The target was a HicB family antitoxin from a type II toxin-antitoxin system of Fructobacillus, possibly a single domain of the protein, and the binder was a 69-residue minibinder.

Target sequence: MKYMYYATLYPDCDCIGVNFHDFPNVNTLGKDKIEATKMAKDALKGYLLAAEDNRIQLPERTNATDIQTKNGESLLAVVADTSLVLANKKKAVKPSNCCLL

Starting binder sequence: MSFEEFKRFALRIAKHLSPEVRVAVYYLIYRVERYGFLARIISSSVRYLRSIKDERDKKYANKIIEVLQ

The predicted pose of the binder on its target:
């Protein structure tokens, strides 16, 4: 299935941190906005796959206008498609060493 | 502990969990498979597991927290 939820991108050390308003335990990071976006899609997909396997009810997407952001933060619409099983079998995307160590 | 050992253990524990907590464990397995046992990557999952109020879920979730320390 296709889903869309908003992520907040925020400065974190030399990296870009990512969190999801609708999923407080889903977060990631990347060395730049391009990597952070790829990591956000992967993290959201991983959570949604787990949710589908366990048949839990997902939260309704919070509208972008209801999500508060601070200076230096931005919102990103993240689309994840759980029907793309072959993409899930690809090698893991390695994060940069920034802030992960 | 290897990833395969962790996955086998975590899936065994997950059988006893409520669906919402089981999702958090499945998600944690997904993240450890892709990124390894990096504290920064798994810290939010540990924080969530520590916040569980249901006594049965808490008992089983603590077993997972213990192996991640």
């Amino acid at each position: 299935m296709k889903y869309m939820y908003y992520a907040t991108l925020y400065p974190d050390c030399d990296c870009i941190g990512v969190n999801f308003h609708d999923f407080p335990n889903v977060n990631t990071l990347g060395k730049d906005k391009i990597e952070a976006t790829k990591m956000a899609k992967d993290a959201l997909k991983g959570y949604l796959l787990a949710a589908e396997d366990n048949r839990i009810q997902l939260p309704e997407r919070t509208n972008a206008t209801d999500i508060q952001t601070k200076n230096g933060e931005s919102l990103l619409a993240v689309v994840a498609d759980t029907s793309l099983v072959l993409a899930n079998k690809k090698k893991a995307v390695k994060p940069s060493n920034c802030c992960l160590l | 502990m290897s990833f395969e050992e962790f996955k086998r253990f975590a899936l065994r524990i997950a059988k006893h969990l409520s669906p919402e907590v089981r999702v958090a464990v499945y998600y944690l397995i997904y993240r450890v498979e892709r990124y390894g046992f990096l504290a920064r990557i798994i810290s939010s999952s540990v924080r969530y597991l520590r916040s569980i109020k249901d006594e049965r879920d808490k008992k089983y979730a603590n077993k997972i927290i213990e192996v991640l320390q």

The site centred on a target helix running from Met39 to Asn54, flanked by a loop and strand at Asn25 to Leu29 and by a loop near the C-terminus. The binder laid its second helix along the target helix, while its third reached target Asp12, Asn25 and Asn27. All structures and binding outcomes described here were computed rather than measured.

With Y27F in place, the binder was predicted to underperform the starting design. Binder Tyr27 had rested against target Val26, Ala43, Gly46 and Tyr47, and phenylalanine kept all but Gly46. The hydroxyl may have helped to seat the ring, although it had no evident hydrogen-bond partner.

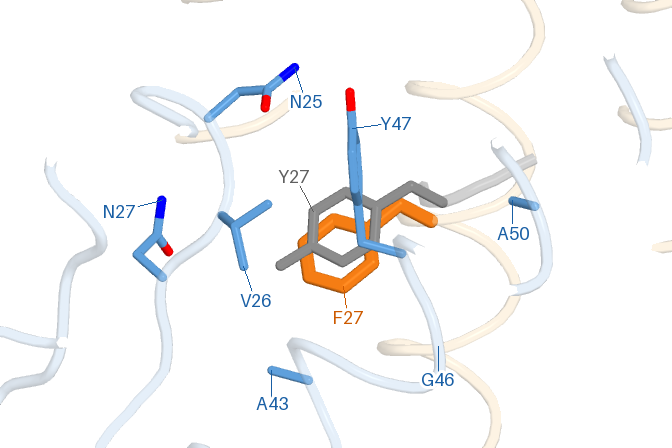
Y27F, with the old side chain in gray, the new one in orange and target residues, including Val26, Gly46 and Tyr47, in blue. Here and below, any dashes link polar atoms that lie close in one sampled model; the text goes by what most predictions agree on, which may be fewer bonds.

The Y26E mutation enhanced predicted affinity and gave a new running best. The tyrosine had lain across target Ala50, Asp53 and Asn54, whereas glutamate kept the Ala50 contact and hydrogen-bonded to Asn54. This polar end of the helix perhaps suited a flexible polar side chain better than a ring, even with the like charge of Asp53 nearby.

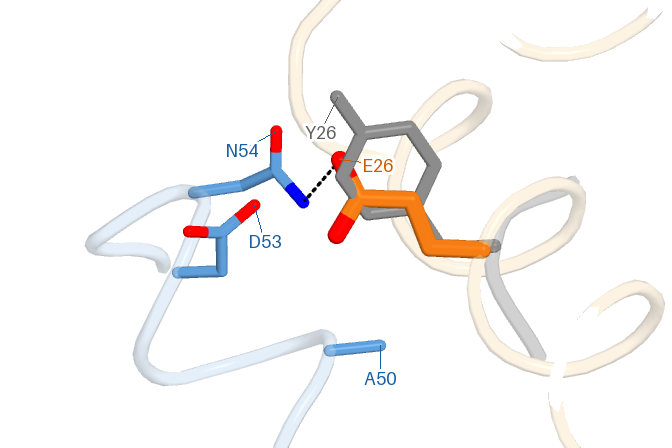
Y26E beside target Ala50, Asp53 and Asn54.

The next step examined S44A, which enhanced modelled binding and was carried forward with Y26E. Binder Ser44, hydrogen-bonded to target Asn25 and Asn27 at the start, only grazed them in the running best. Alanine settled against Asn25, as did binder Tyr48, although contacts with target Leu49 and Ala50 were lost. Exchanging an underused hydroxyl for a good helix former plausibly accounted for the gain.

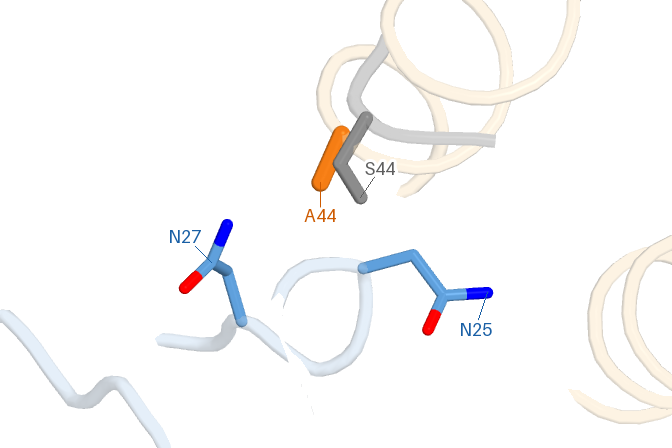
S44A with target Asn25 and Asn27.

Carrying Y27H, the binder fell far below the running best in the prediction. Histidine retained target Val26 and Tyr47 but lost Ala43 and Gly46, suggesting that a smaller, more polar ring covered this largely nonpolar patch poorly.

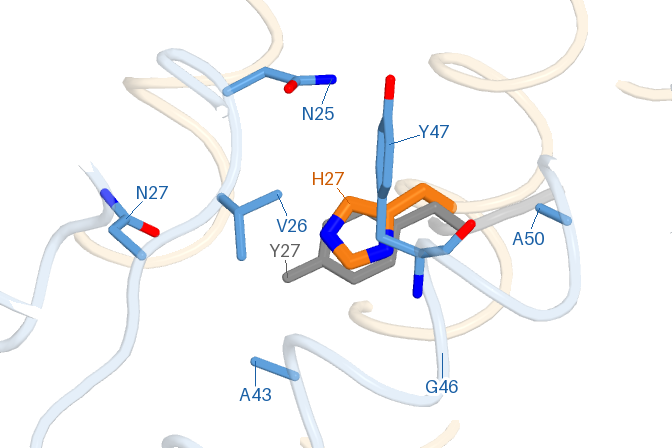
Y27H among target Val26, Ala43, Gly46 and Tyr47.

The A24D mutation greatly reduced computed affinity. Alanine had scarcely reached target Asn25; aspartate hydrogen-bonded to it, while binder Arg31 lost its bonds to target Asn27 and Thr28. The cost of partly burying a carboxylate may have far outweighed the new bond.

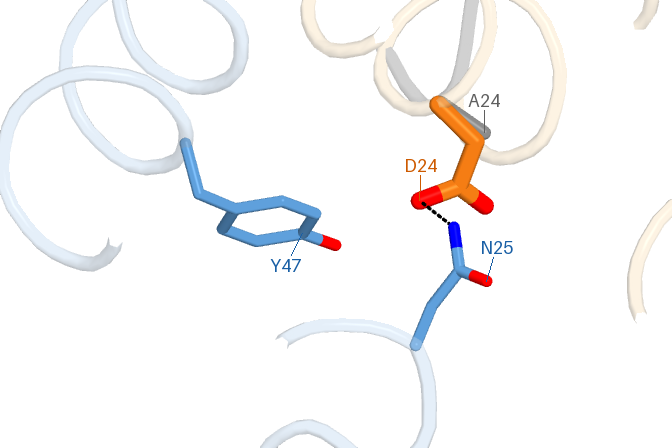
A24D near target Asn25 and Tyr47.

When I41K was examined, predicted binding diminished. Isoleucine had lightly brushed target Thr28 and Met39, whereas lysine donated a hydrogen bond to the backbone of target Leu29. That bond probably did not compensate for placing a charge where a hydrophobic side chain had been.

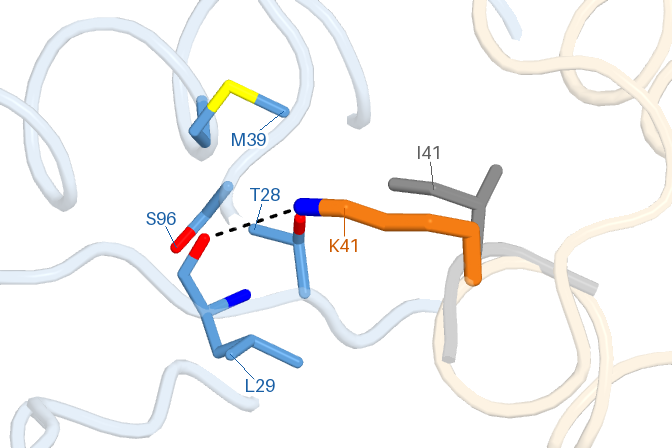
I41K with target Thr28, Leu29 and Met39.

With R34A in place, the binder was predicted to roughly match the running best, which was retained. Arginine had leaned on target Asp42 and formed a salt bridge with it, while alanine made only glancing contact with target Lys89. The bridge apparently contributed little, as is common for ion pairs exposed to water.

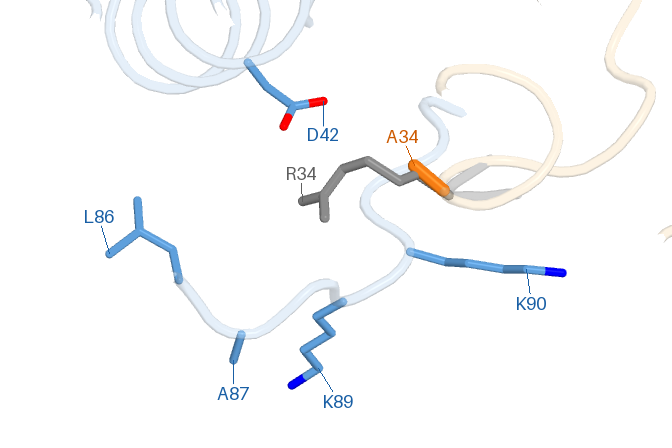
R34A near target Asp42 and Lys89.

The R31I mutation was essentially neutral for modelled affinity and was not kept. Arginine had hydrogen-bonded to target Thr28 and the backbone of target Asn27, and isoleucine made no consistent contact. These bonds thus seemed dispensable, and their loss alone was unlikely to explain the A24D result.

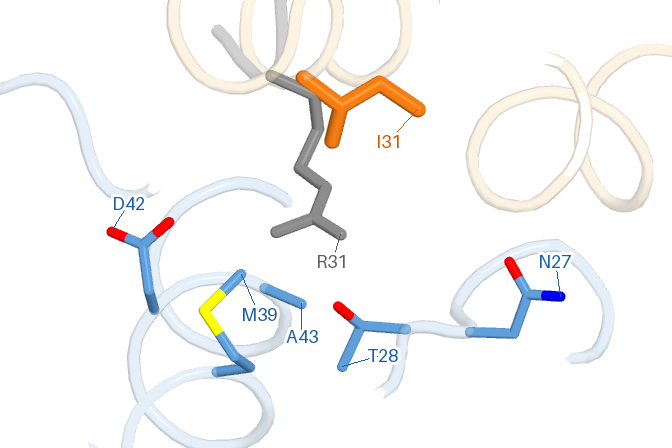
R31I with target Asn27, Thr28 and Ala43.

The following step, R47D, left computed binding largely unaffected and was also set aside. Arginine had only skimmed target Asn27, and aspartate found no lasting partner, although binder Arg40 gained contact with target Cys99. Tolerance of a charge reversal suggested a peripheral position.

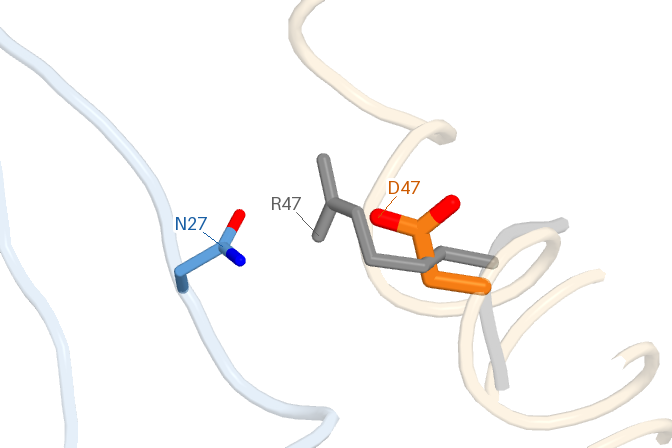
R47D beside target Asn27.

With Y27R, the binder was predicted to underperform the running best by a wide margin. The variant could not be placed reliably on the target, so its contacts were unknown. A flexible, charged side chain was presumably a poor replacement for the ring that had covered target Val26, Ala43, Gly46 and Tyr47.

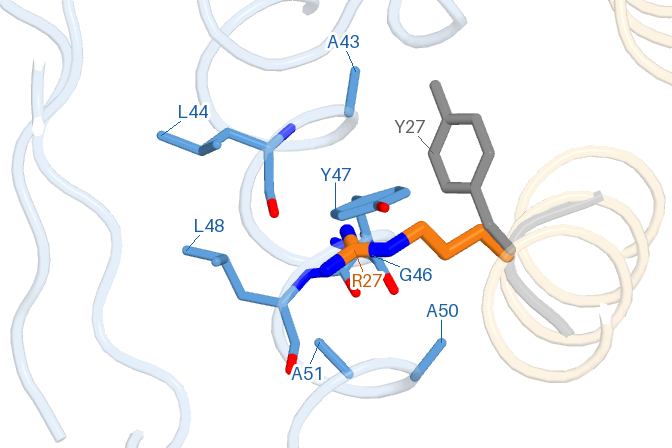
Y27R, superimposed on the earlier design's pose, with target Ala43, Gly46 and Tyr47.

The Y30H mutation reduced predicted affinity. Binder Tyr30 had lain over target Asp42 and Gly46 and hydrogen-bonded to the aspartate, but histidine touched only Gly46. Glycine leaves a flat opening on a helix, and tyrosine appeared long enough both to cover it and to reach the preceding turn.

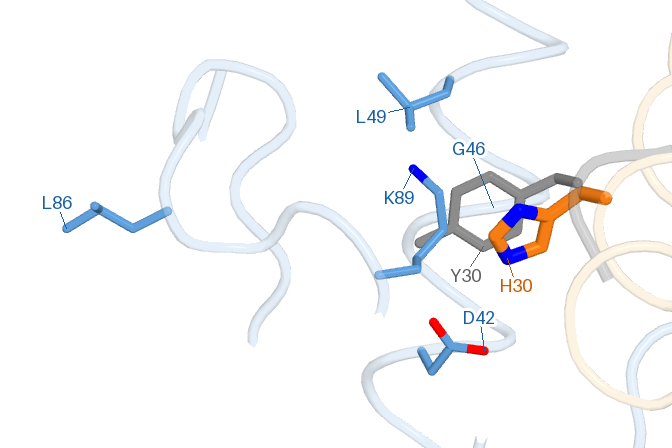
Y30H with target Asp42, Gly46 and Leu49.

Next came Y35N, which enhanced modelled binding and joined Y26E/S44A in the running best. Tyrosine had contacted target Met39 and hydrogen-bonded to target Asp42; asparagine instead bonded to the backbone of target Val93. Binder Arg40 also gained contact with target Asn27 and Thr28, while binder Tyr27 lost target Ala43. A short amide may have fitted the target's C-terminal loop better, though the neighbouring shifts could also have contributed.

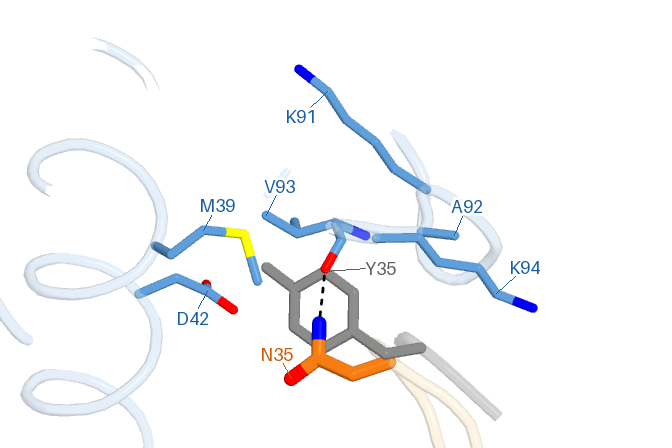
Y35N among target Met39, Asp42 and Val93.

With N35R in place, the binder was expected to underperform this new running best. Arginine gave up the bond to target Val93 and lay against target Met39, as tyrosine had. Both large residues therefore fared worse than asparagine, consistent with a preference for a compact polar group.

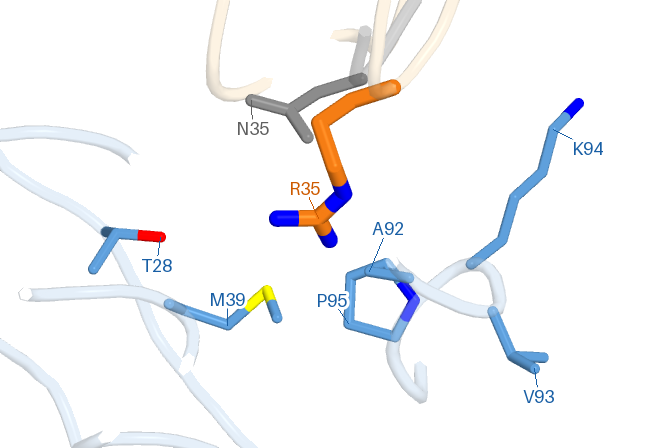
N35R with target Met39, Val93 and Pro95.

The R31M mutation was about neutral for computed affinity and was not adopted. Methionine preserved the contact that arginine now made with target Ala43, but not its bonds to target Asn27 and Thr28, and binder Tyr27 regained Ala43. Binder Asn35 also lost its bond to target Val93, which cautioned against crediting the Y35N gain to that bond alone.

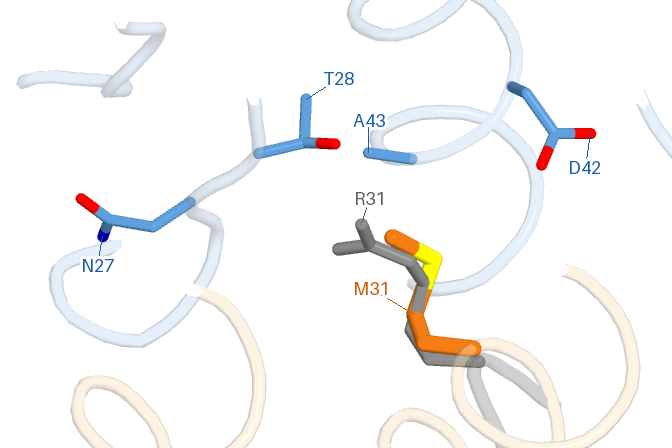
R31M near target Asn27, Thr28 and Ala43.

When I42L was examined, predicted binding was about the same, and isoleucine stayed. It had made no persistent target contact, and leucine merely grazed target Asn27. Binder Arg40 traded several contacts, including its bond to target Tyr10, for a backbone hydrogen bond to Asn27, suggesting that this edge could adopt comparable arrangements.

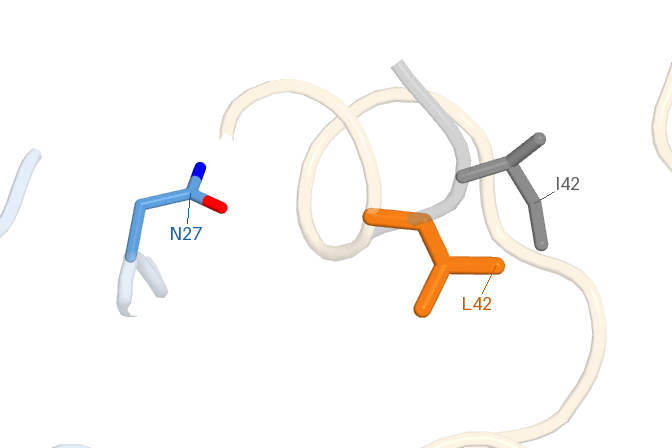
I42L beside target Asn27.

With I41K introduced again, now alongside Y35N, the modelled binder underperformed the running best. Where isoleucine had just reached target Asn27, lysine hydrogen-bonded to target Thr28 and the Leu29 backbone and pressed against Leu29. Binder Arg31 and Arg40 lost contacts, however, and the added bonds again seemed not to repay the cost of drawing a charge out of water.

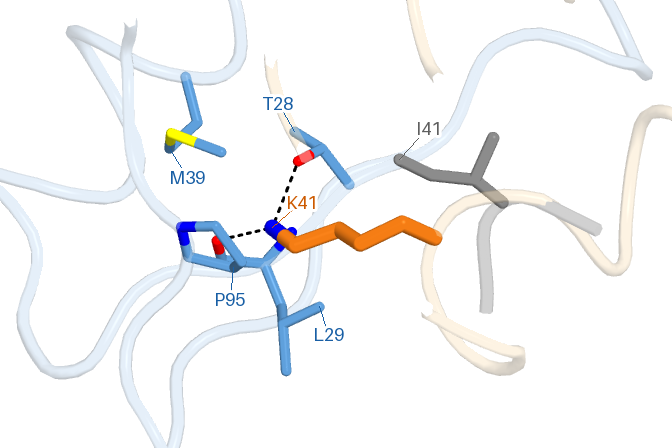
I41K with target Thr28, Leu29, Met39 and Pro95.

The Y27H mutation, also repeated on this background, reduced predicted affinity. Histidine kept the tyrosine's contacts with target Val26, Gly46 and Tyr47 and added a bond to the target's Ala43 backbone, while binder Arg40 lost its packing against target Asn27 and Thr28. The local contacts did not explain the decline, but ring size and polarity remained plausible causes.

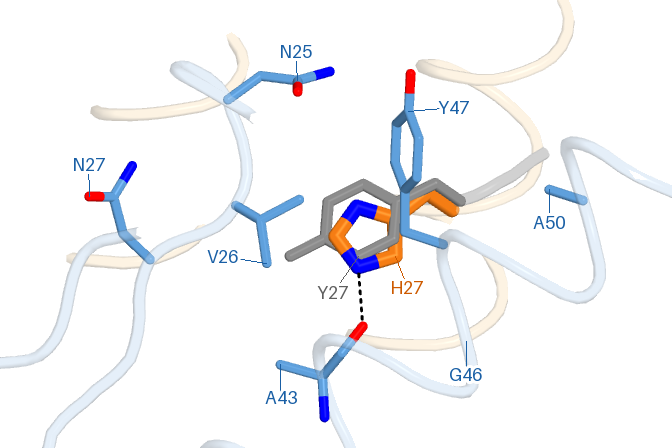
Y27H with target Val26, Ala43, Gly46 and Tyr47.

The E26K step left computed binding essentially unaffected, and glutamate was retained. Lysine removed the like-charge pairing with target Asp53 but lost the hydrogen bond to target Asn54, only brushing that residue and Ala50. Either these effects cancelled, or the earlier gain owed more to removing tyrosine than to adding glutamate.

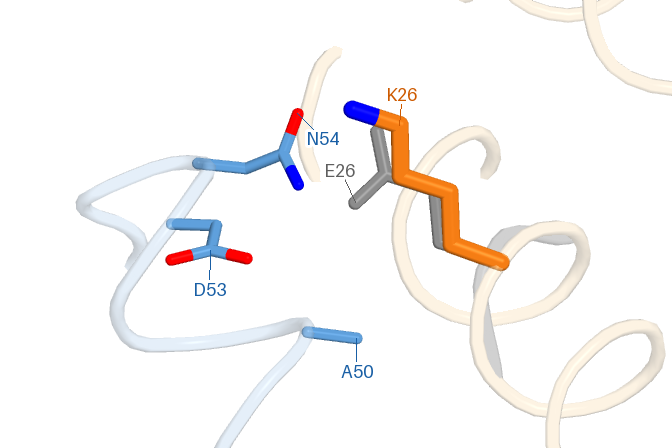
E26K beside target Ala50, Asp53 and Asn54.

With V23F in place, the binder was predicted to fall far short of the running best. Valine and phenylalanine both contacted target Tyr47, Ala50, Ala51, Asn54 and Ile56. With the ring present, however, binder Arg22 no longer rested on Asn54, and binder Tyr27 and Tyr30 formed new bonds to the target backbone. Phenylalanine probably overfilled a shallow pocket and shifted the binder helix.

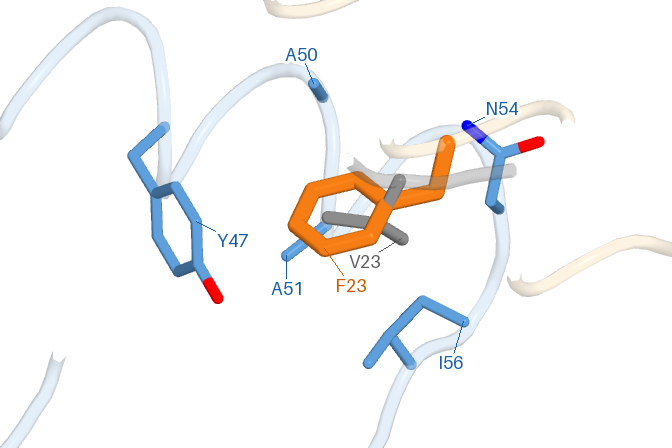
V23F among target Tyr47, Ala50, Ala51, Asn54 and Ile56.

The best design overall was Y26E/Y35N/S44A, which had a confidently modelled interface and was predicted to bind far better than the starting design.

Final binder sequence: MSFEEFKRFALRIAKHLSPEVRVAVEYLIYRVERNGFLARIISASVRYLRSIKDERDKKYANKIIEVLQ

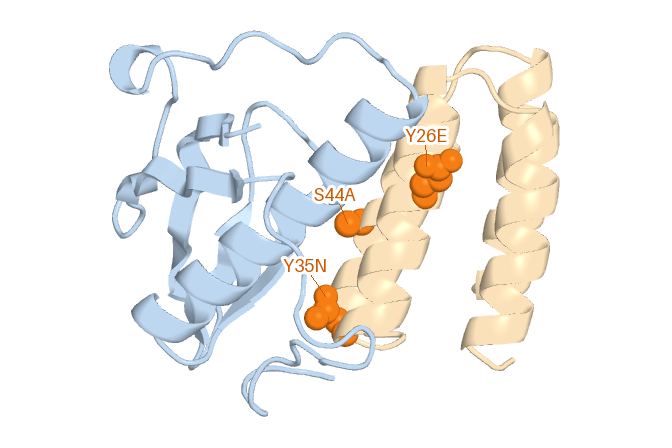
The final complex, with the target in pale blue, the binder in pale orange and the Y26E/Y35N/S44A side chains as orange spheres.

Taken together, the predictions favoured a binder whose second helix fitted closely against the target helix through positions 23, 27 and 30. They called for a small hydrophobic residue such as valine at 23, in the pocket around target Ala50 and Ile56; tyrosine at 27, over target Val26, Gly46 and Tyr47; and tyrosine at 30, spanning target Gly46 and Asp42. Around this core, they preferred a flexible polar residue of either charge at binder position 26, a compact amide at 35 and alanine at 44, while positions 31, 34, 42 and 47 tolerated the replacements tried. They disfavoured added bulk at 23, the tested alternatives to tyrosine at 27 and 30, large side chains at 35, aspartate at 24 and lysine at 41, even where such a change supplied a new hydrogen bond.